Refining a helical minibinder against a four-helix bundle protein

The surface covered by the binder was a largely helical face of a four-helix bundle protein from the Bacteroidota/Chlorobiota group, with aliphatic and aromatic side chains bordered by polar and basic ones. The binder, 93 residues long, laid its second and third helices against it. All structures and binding effects described here were computed, and none was measured.

Target sequence: MYGLTSQIKRAALSIPSNIAEGAGRQSRAEFIRFLYIALGSASELETQLELAYRLGFMEELHAFQIKMSYIKSMLSGLIKSLKS

Starting binder: SEKLRKVRRLARRLRRLRRELFENADDPEEERRILRKIIRVVRRLGRALAKVQDDDDVDDDDKREALRIVRKGLREIQEPILGLVFGEPSDSD

In silico complex, binder last:
Amino acid sequence: MYGLTSQIKRAALSIPSNIAEGAGRQSRAEFIRFLYIALGSASELETQLELAYRLGFMEELHAFQIKMSYIKSMLSGLIKSLKS
Amino acid sequence: SEKLRKVRRLARRLRRLRRELFENADDPEEERRILRKIIRVVRRLGRALAKVQDDDDVDDDDKREALRIVRKGLREIQEPILGLVFGEPSDSD
């Protein structure tokens, strides 16, 4: 049985996991690559939260969308700053 | 080095904002205000990190340390934000 809740948890955990990935030997270019992956995980989470709301598994979507937009803005801003 | 010290200062400021975010999670207006400050500090931290990485006079250990500081700070700031999405924060360290 496929669980939307499990997908949501996996996507949410992927964001910090990709930031931590490659400890010890990462270059700036590799860090930027993982930040893009984390940004993709954030977008995936947004899509899954929207689906959960449409299917009636969530009562409130707006508060989560606001928090996700701040996460995406932070990641995007850091990527831009690292690229100069 | 001076550039590494700036990375450390900004990381300390980010940790202070992390505490404020956690302490104000129940106040949406304060939460929003703090999140905007966090975004500005993260942008400054990225620029400071780039300056460390581009400086040939900074040794490789200090470059790795600056990168580690930034990654740790980002990871730590996202945990309280994700906790706000799913309720009580999970300790994933």

Each design was compared with its parent, the best binder up to that point. Substitutions always refer to the binder.

The first design was I77L+V85A+F86L, in helix 3. I77 had touched target M74, V85 target F64 and K67, and F86 target I8 and A12. The design ranked lower, with no reliable placement on the target. Shrinking two neighboring hydrophobic side chains may have loosened the end of the helix.

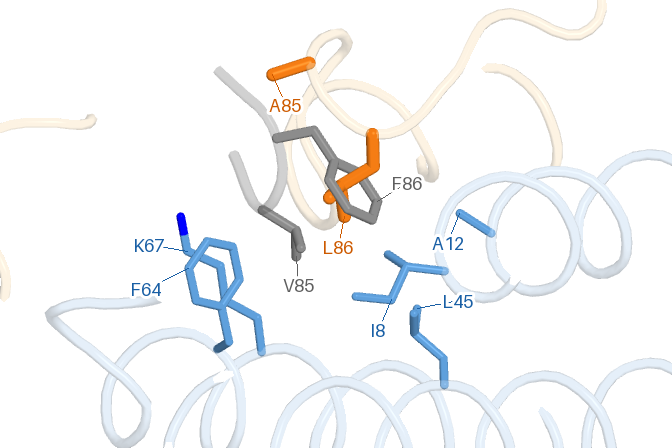
F86L and V85A near target I8, A12, F64 and K67, with old side chains gray, new ones orange and target residues blue. Only one of the repeated predictions is pictured each time, with dashes for its possible hydrogen bonds; the text counts only contacts that most of the models share.

In R32L+Q53E+R71M, R32 had rested on target Y70, Q53 had grazed target R28, and R71 had met target Q26 and F31, hydrogen bonding to the glutamine. The calculation disfavored the set and left the binding mode uncertain. Methionine could not have replaced that hydrogen bond, though this was only one possible cause.

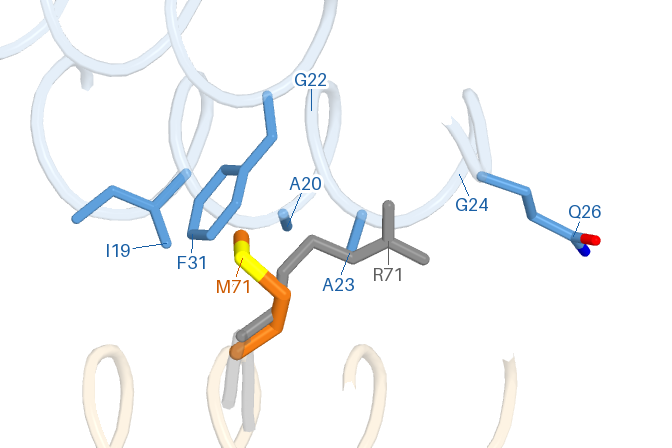
R71M near target A23, Q26 and F31.

I39T+R64K+I77K changed two isoleucines lying against target M74, with I39 also reaching target Y70, and an arginine that brushed target G24. It was predicted to be damaging, and no dependable complex emerged. Polar groups were probably poor partners for the methionine.

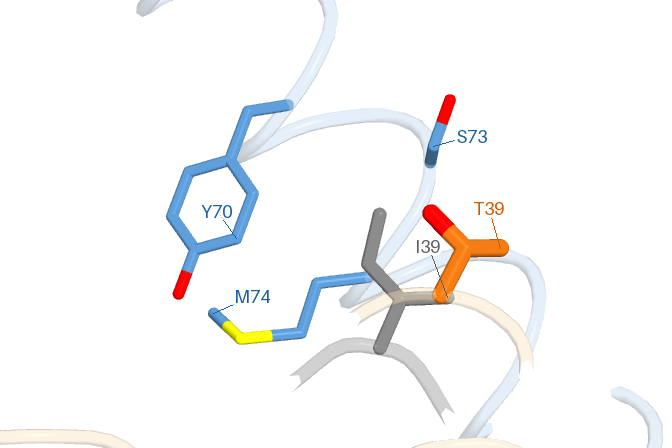
I39T beside target Y70, S73 and M74.

L49F altered a helix 2 leucine seated against target F31 and L82. The design ranked lower and could not be positioned with confidence. The rigid, larger ring may not have fitted where leucine did.

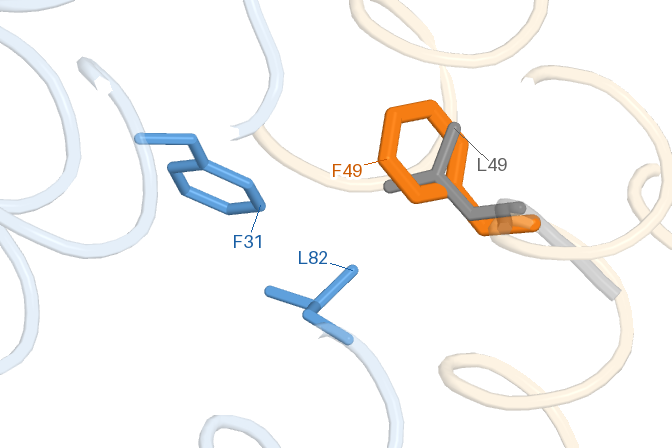
L49F beside target F31 and L82.

L67F made the same exchange in helix 3, where the leucine had touched target Q26 and F31. The modelled interface improved greatly, and this became the parent. The phenylalanine kept both partners and added target A23 and S27, while binder R36 gained a hydrogen bond to target Y70. A broad ring apparently covered this junction of helix and loop more fully.

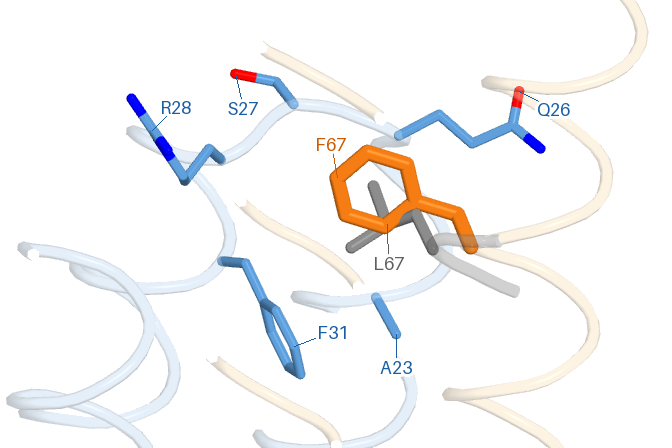
L67F among target A23, Q26, S27 and F31.

Next came E31Y+G46F+V70F. E31 had been only marginally in contact with target K67, G46 had skimmed target L78, S81 and L82, and V70 had leaned on target F31. The design was strongly disfavored and had no convincing bound arrangement. Rings at positions 46 and 70 plausibly crowded closely apposed helices.

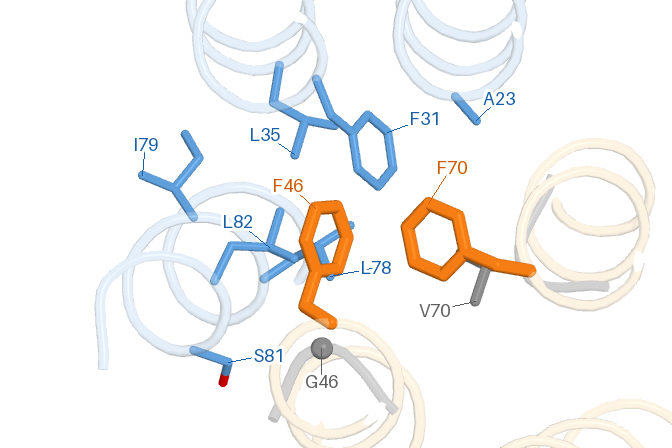
G46F and V70F, overlaid on the earlier design's pose, near target F31, L78, S81 and L82.

R32K+L74Y+L82I involved R32 on target Y70, L74 on target I19 and L78, and the binder's L82 on target P16. It ranked far lower, without a trustworthy model of the complex. Tyrosine may have been too large and polar for the aliphatic site around position 74.

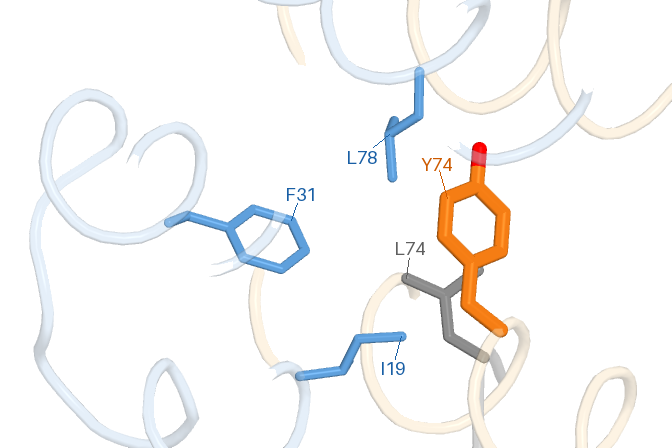
L74Y near target I19, F31 and L78.

A50E+L74M+I81D changed that same leucine, along with A50, which had touched target R28, and I81, which had touched target I71. The prediction was severely damaging and the placement unresolved. A carboxylate against an isoleucine was a likely liability, so little could be concluded about the methionine.

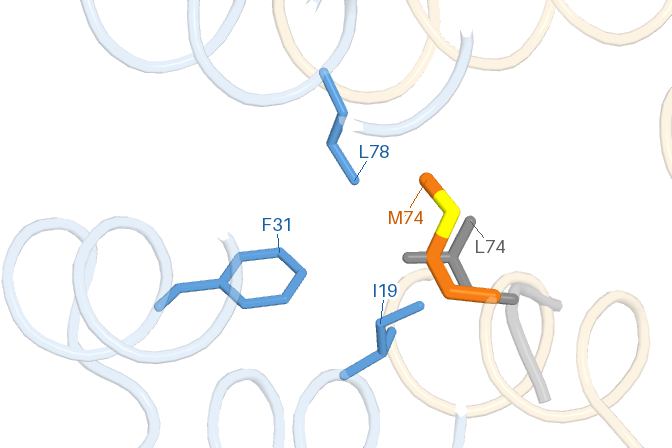
L74M, overlaid on the earlier design's pose, near target I19, F31 and L78.

In R43K+V70S+L84M, R43 had lain over target G77 and hydrogen bonded to target S81, V70 had met target F31, and L84 had made packing and a backbone hydrogen bond with target K67. The modelled interface deteriorated sharply. Lysine preserved the arginine's contacts and methionine kept the packing without the hydrogen bond, but serine had no stable partner. Losing nonpolar cover on target F31 seemed the likeliest cost.

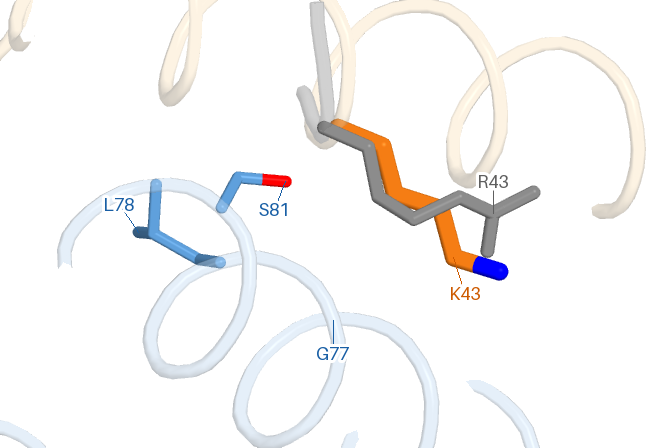
R43K beside target G77, L78 and S81.

R43L+R47E+Q78R replaced two helix 2 arginines that had contacted target S81, plus a glutamine lying on target P16 and I19. The calculation heavily disfavored it and gave no credible complex. Stripping the arginines or putting charge on a nonpolar patch could each have been responsible.

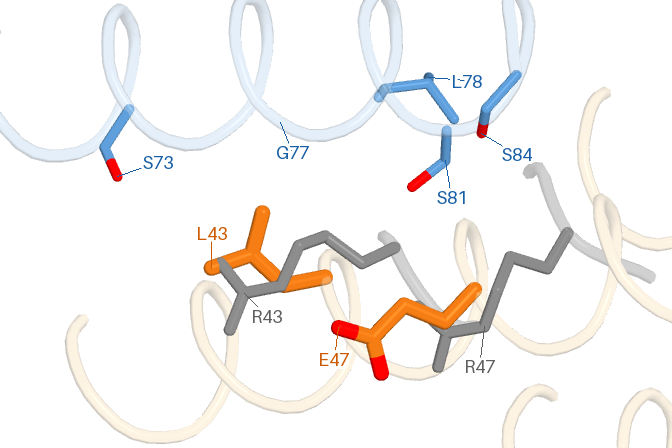
R43L and R47E near target G77, S81 and S84.

With L49M+R71V+F86L, the old contacts were binder L49 on target F31 and L82, R71 on target A20 and A23 with a hydrogen bond to the A20 backbone, and F86 on target I8, A12 and L45. The design ranked much lower. Valine touched target A23 and F31 but lacked the hydrogen bond, methionine held only target L82, and L86 lost steady contact. The losses probably added up.

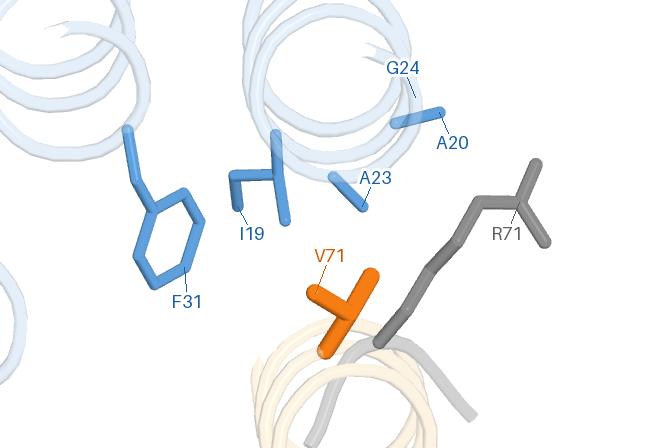
R71V near target A20, A23 and F31.

R47D+F67K+R68F exchanged R47 on target S81, the ring spanning target A23, Q26, S27 and F31, and R68, which had just reached target Q26. It was predicted to be highly damaging, with the binder's position left in doubt. Giving up the F67 ring was the obvious suspect, although it was not isolated here.

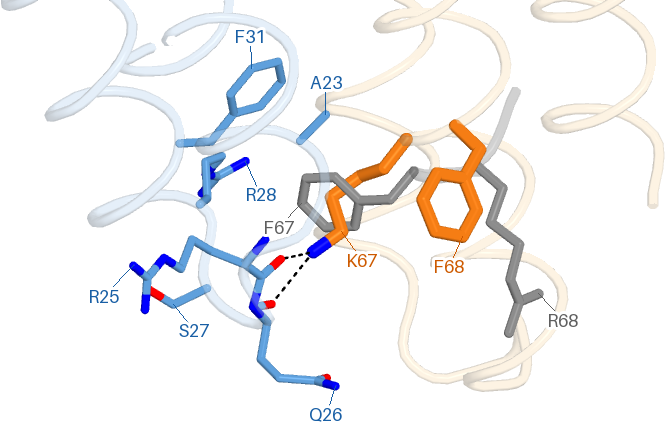
F67K and R68F near target A23, Q26, S27 and F31.

In R36F+L74I+V85F, R36 had packed and hydrogen bonded with target Y70, L74 had met target I19 and L78, and V85 target F64. The modelled interface deteriorated markedly. F36 scarcely reached the tyrosine, I74 kept the leucine's partners, and F85 added target L45. Weaker packing on target Y70 or strain from the new shapes may have contributed, but the contacts did not settle it.

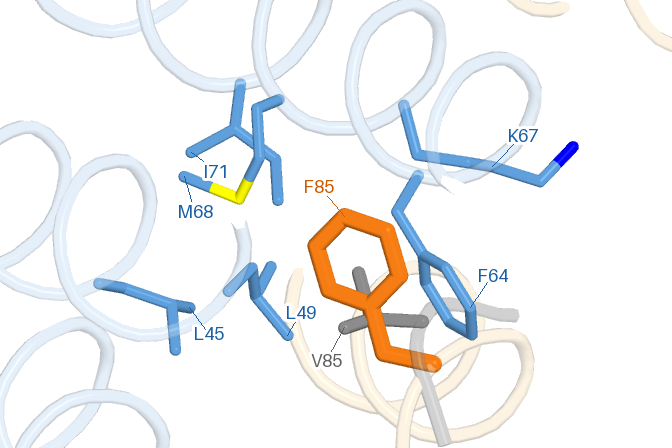
V85F near target L45, F64 and K67.

I39V+Q78V+V85I followed. I39 had covered target Y70, S73 and M74, Q78 target P16 and I19, and V85 target F64. The set was predicted to be advantageous and was carried forward. V39 let go of target Y70, V78 added target M74, and I85 extended to target K67 and M68, while binder E31 regained a salt bridge with target K67. Better nonpolar packing along helix 3 was a reasonable explanation, though no substitution could be credited alone.

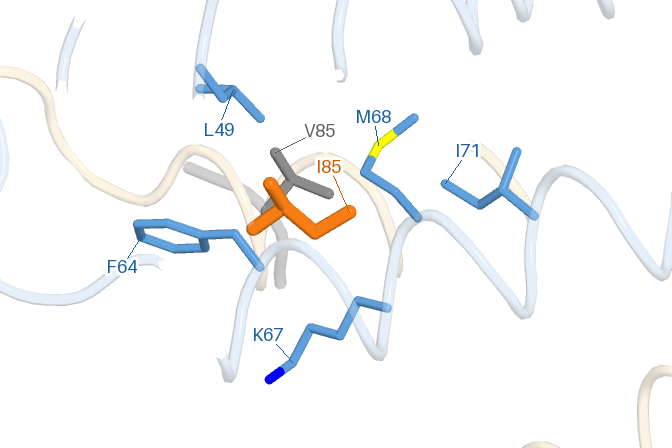
V85I among target F64, K67 and M68.

In Q53L+R75E+P80L, neither Q53 nor P80 had a steady partner, and R75 had rested on target A20. The design ranked higher and became the parent. L53 now lay against target R28, presumably along its aliphatic stem, whereas E75 only grazed the target and L80 stayed clear. Removing a proline might also have steadied helix 3.

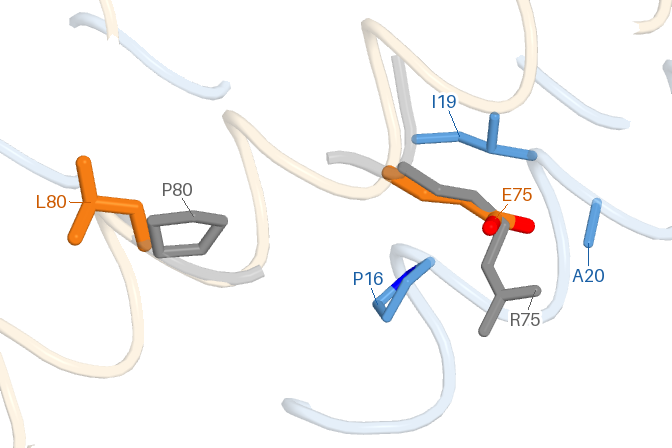
R75E and P80L, shown with target P16, I19 and A20.

L53Q reverted just the leucine that had been lying on target R28. The calculation disfavored it. Glutamine left the arginine and merely brushed target Q26, which supported a contribution from L53 itself while leaving those of E75 and L80 unknown.

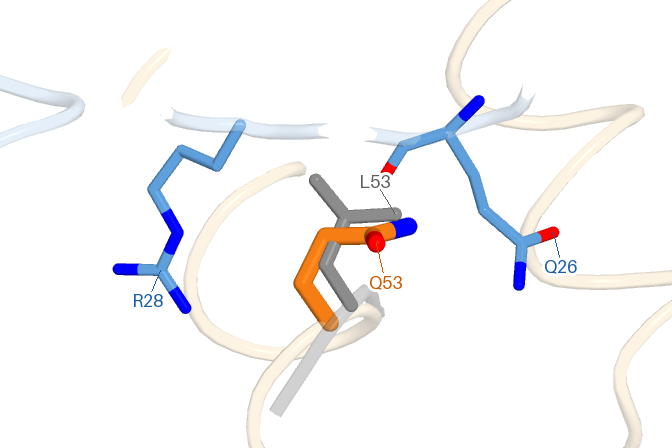
L53Q near target Q26 and R28.

R36M+R64W+R71I replaced three arginines, with R36 having touched target Y70, R64 target Q26, and R71 target A20 and A23. The design ranked far lower. M36 stayed on the tyrosine, W64 added target A23, and I71 met target I19, A23 and F31, yet binder V42, R47 and L49 each lost a contact. The new packing may have come at the expense of seating helix 2.

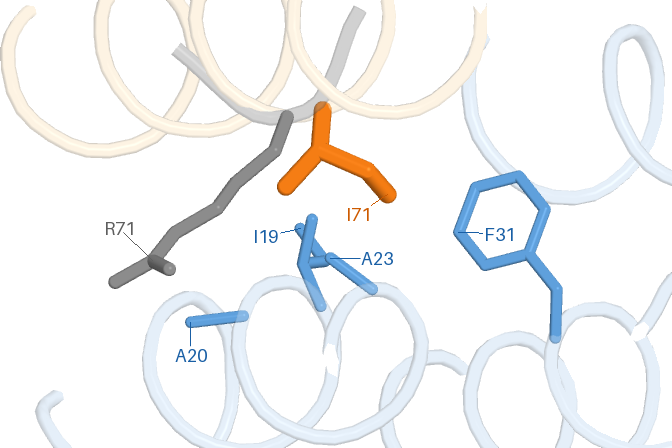
R71I among target I19, A20, A23 and F31.

In L49G+L84F+F86L, binder L49 had lain on target F31 and L82, L84 on target K67, and F86 on target I8, A12 and L49. The modelled interface deteriorated. Glycine made no lasting contact, F84 simply kept the lysine, and L86 retained only target A12. Thinner packing at both ends of the interface probably accounted for it.

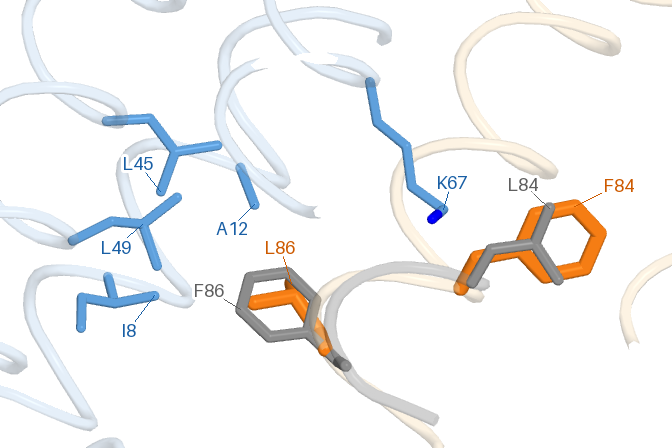
F86L and L84F near target I8, A12, L49 and K67.

The best design overall was therefore the one carrying I39V+Q53L+L67F+R75E+Q78V+P80L+V85I. It ranked far above the start, and its interface was predicted with confidence.

Final binder: SEKLRKVRRLARRLRRLRRELFENADDPEEERRILRKIVRVVRRLGRALAKVLDDDDVDDDDKREAFRIVRKGLEEIVELILGLIFGEPSDSD

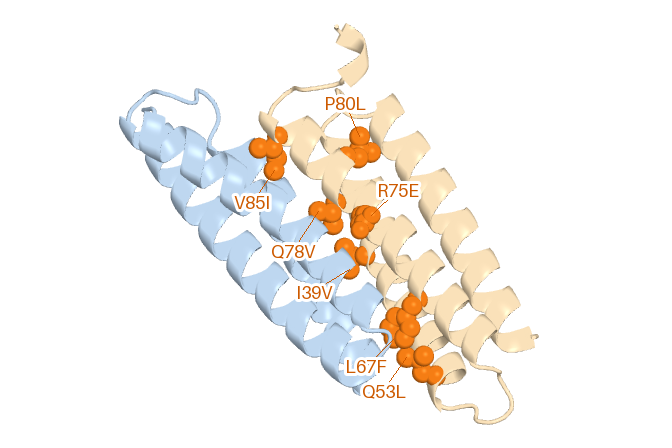
The final complex, with the target pale blue, the binder pale orange and side chains that differ from the start as orange spheres.

For this target, the predictions favored an aromatic ring at binder position 67, over target A23, Q26, S27 and F31, and leucines at 49, against target F31 and L82, and at 53, against target R28. Those preferences rested on single substitutions. Combined changes suggested modest aliphatic side chains at binder positions 39, 70, 74, 78, 81 and 85, along the strip that includes target I15, I19, F31, F64, I71, M74 and L78, with phenylalanine at 86 reaching target I8 and A12. At the edges, the favored design kept binder E31 and D54 paired with target K67 and R28, and arginines at 36, 43, 47 and 71.

The calculations argued against a ring at binder position 49 and, less directly, against rings at 46, 70 and 74, polar or charged groups on the hydrophobic strip, shrinking F86, and trading the edge arginines for hydrophobic residues. Most of those changes were made in groups, so the individual warnings remain provisional.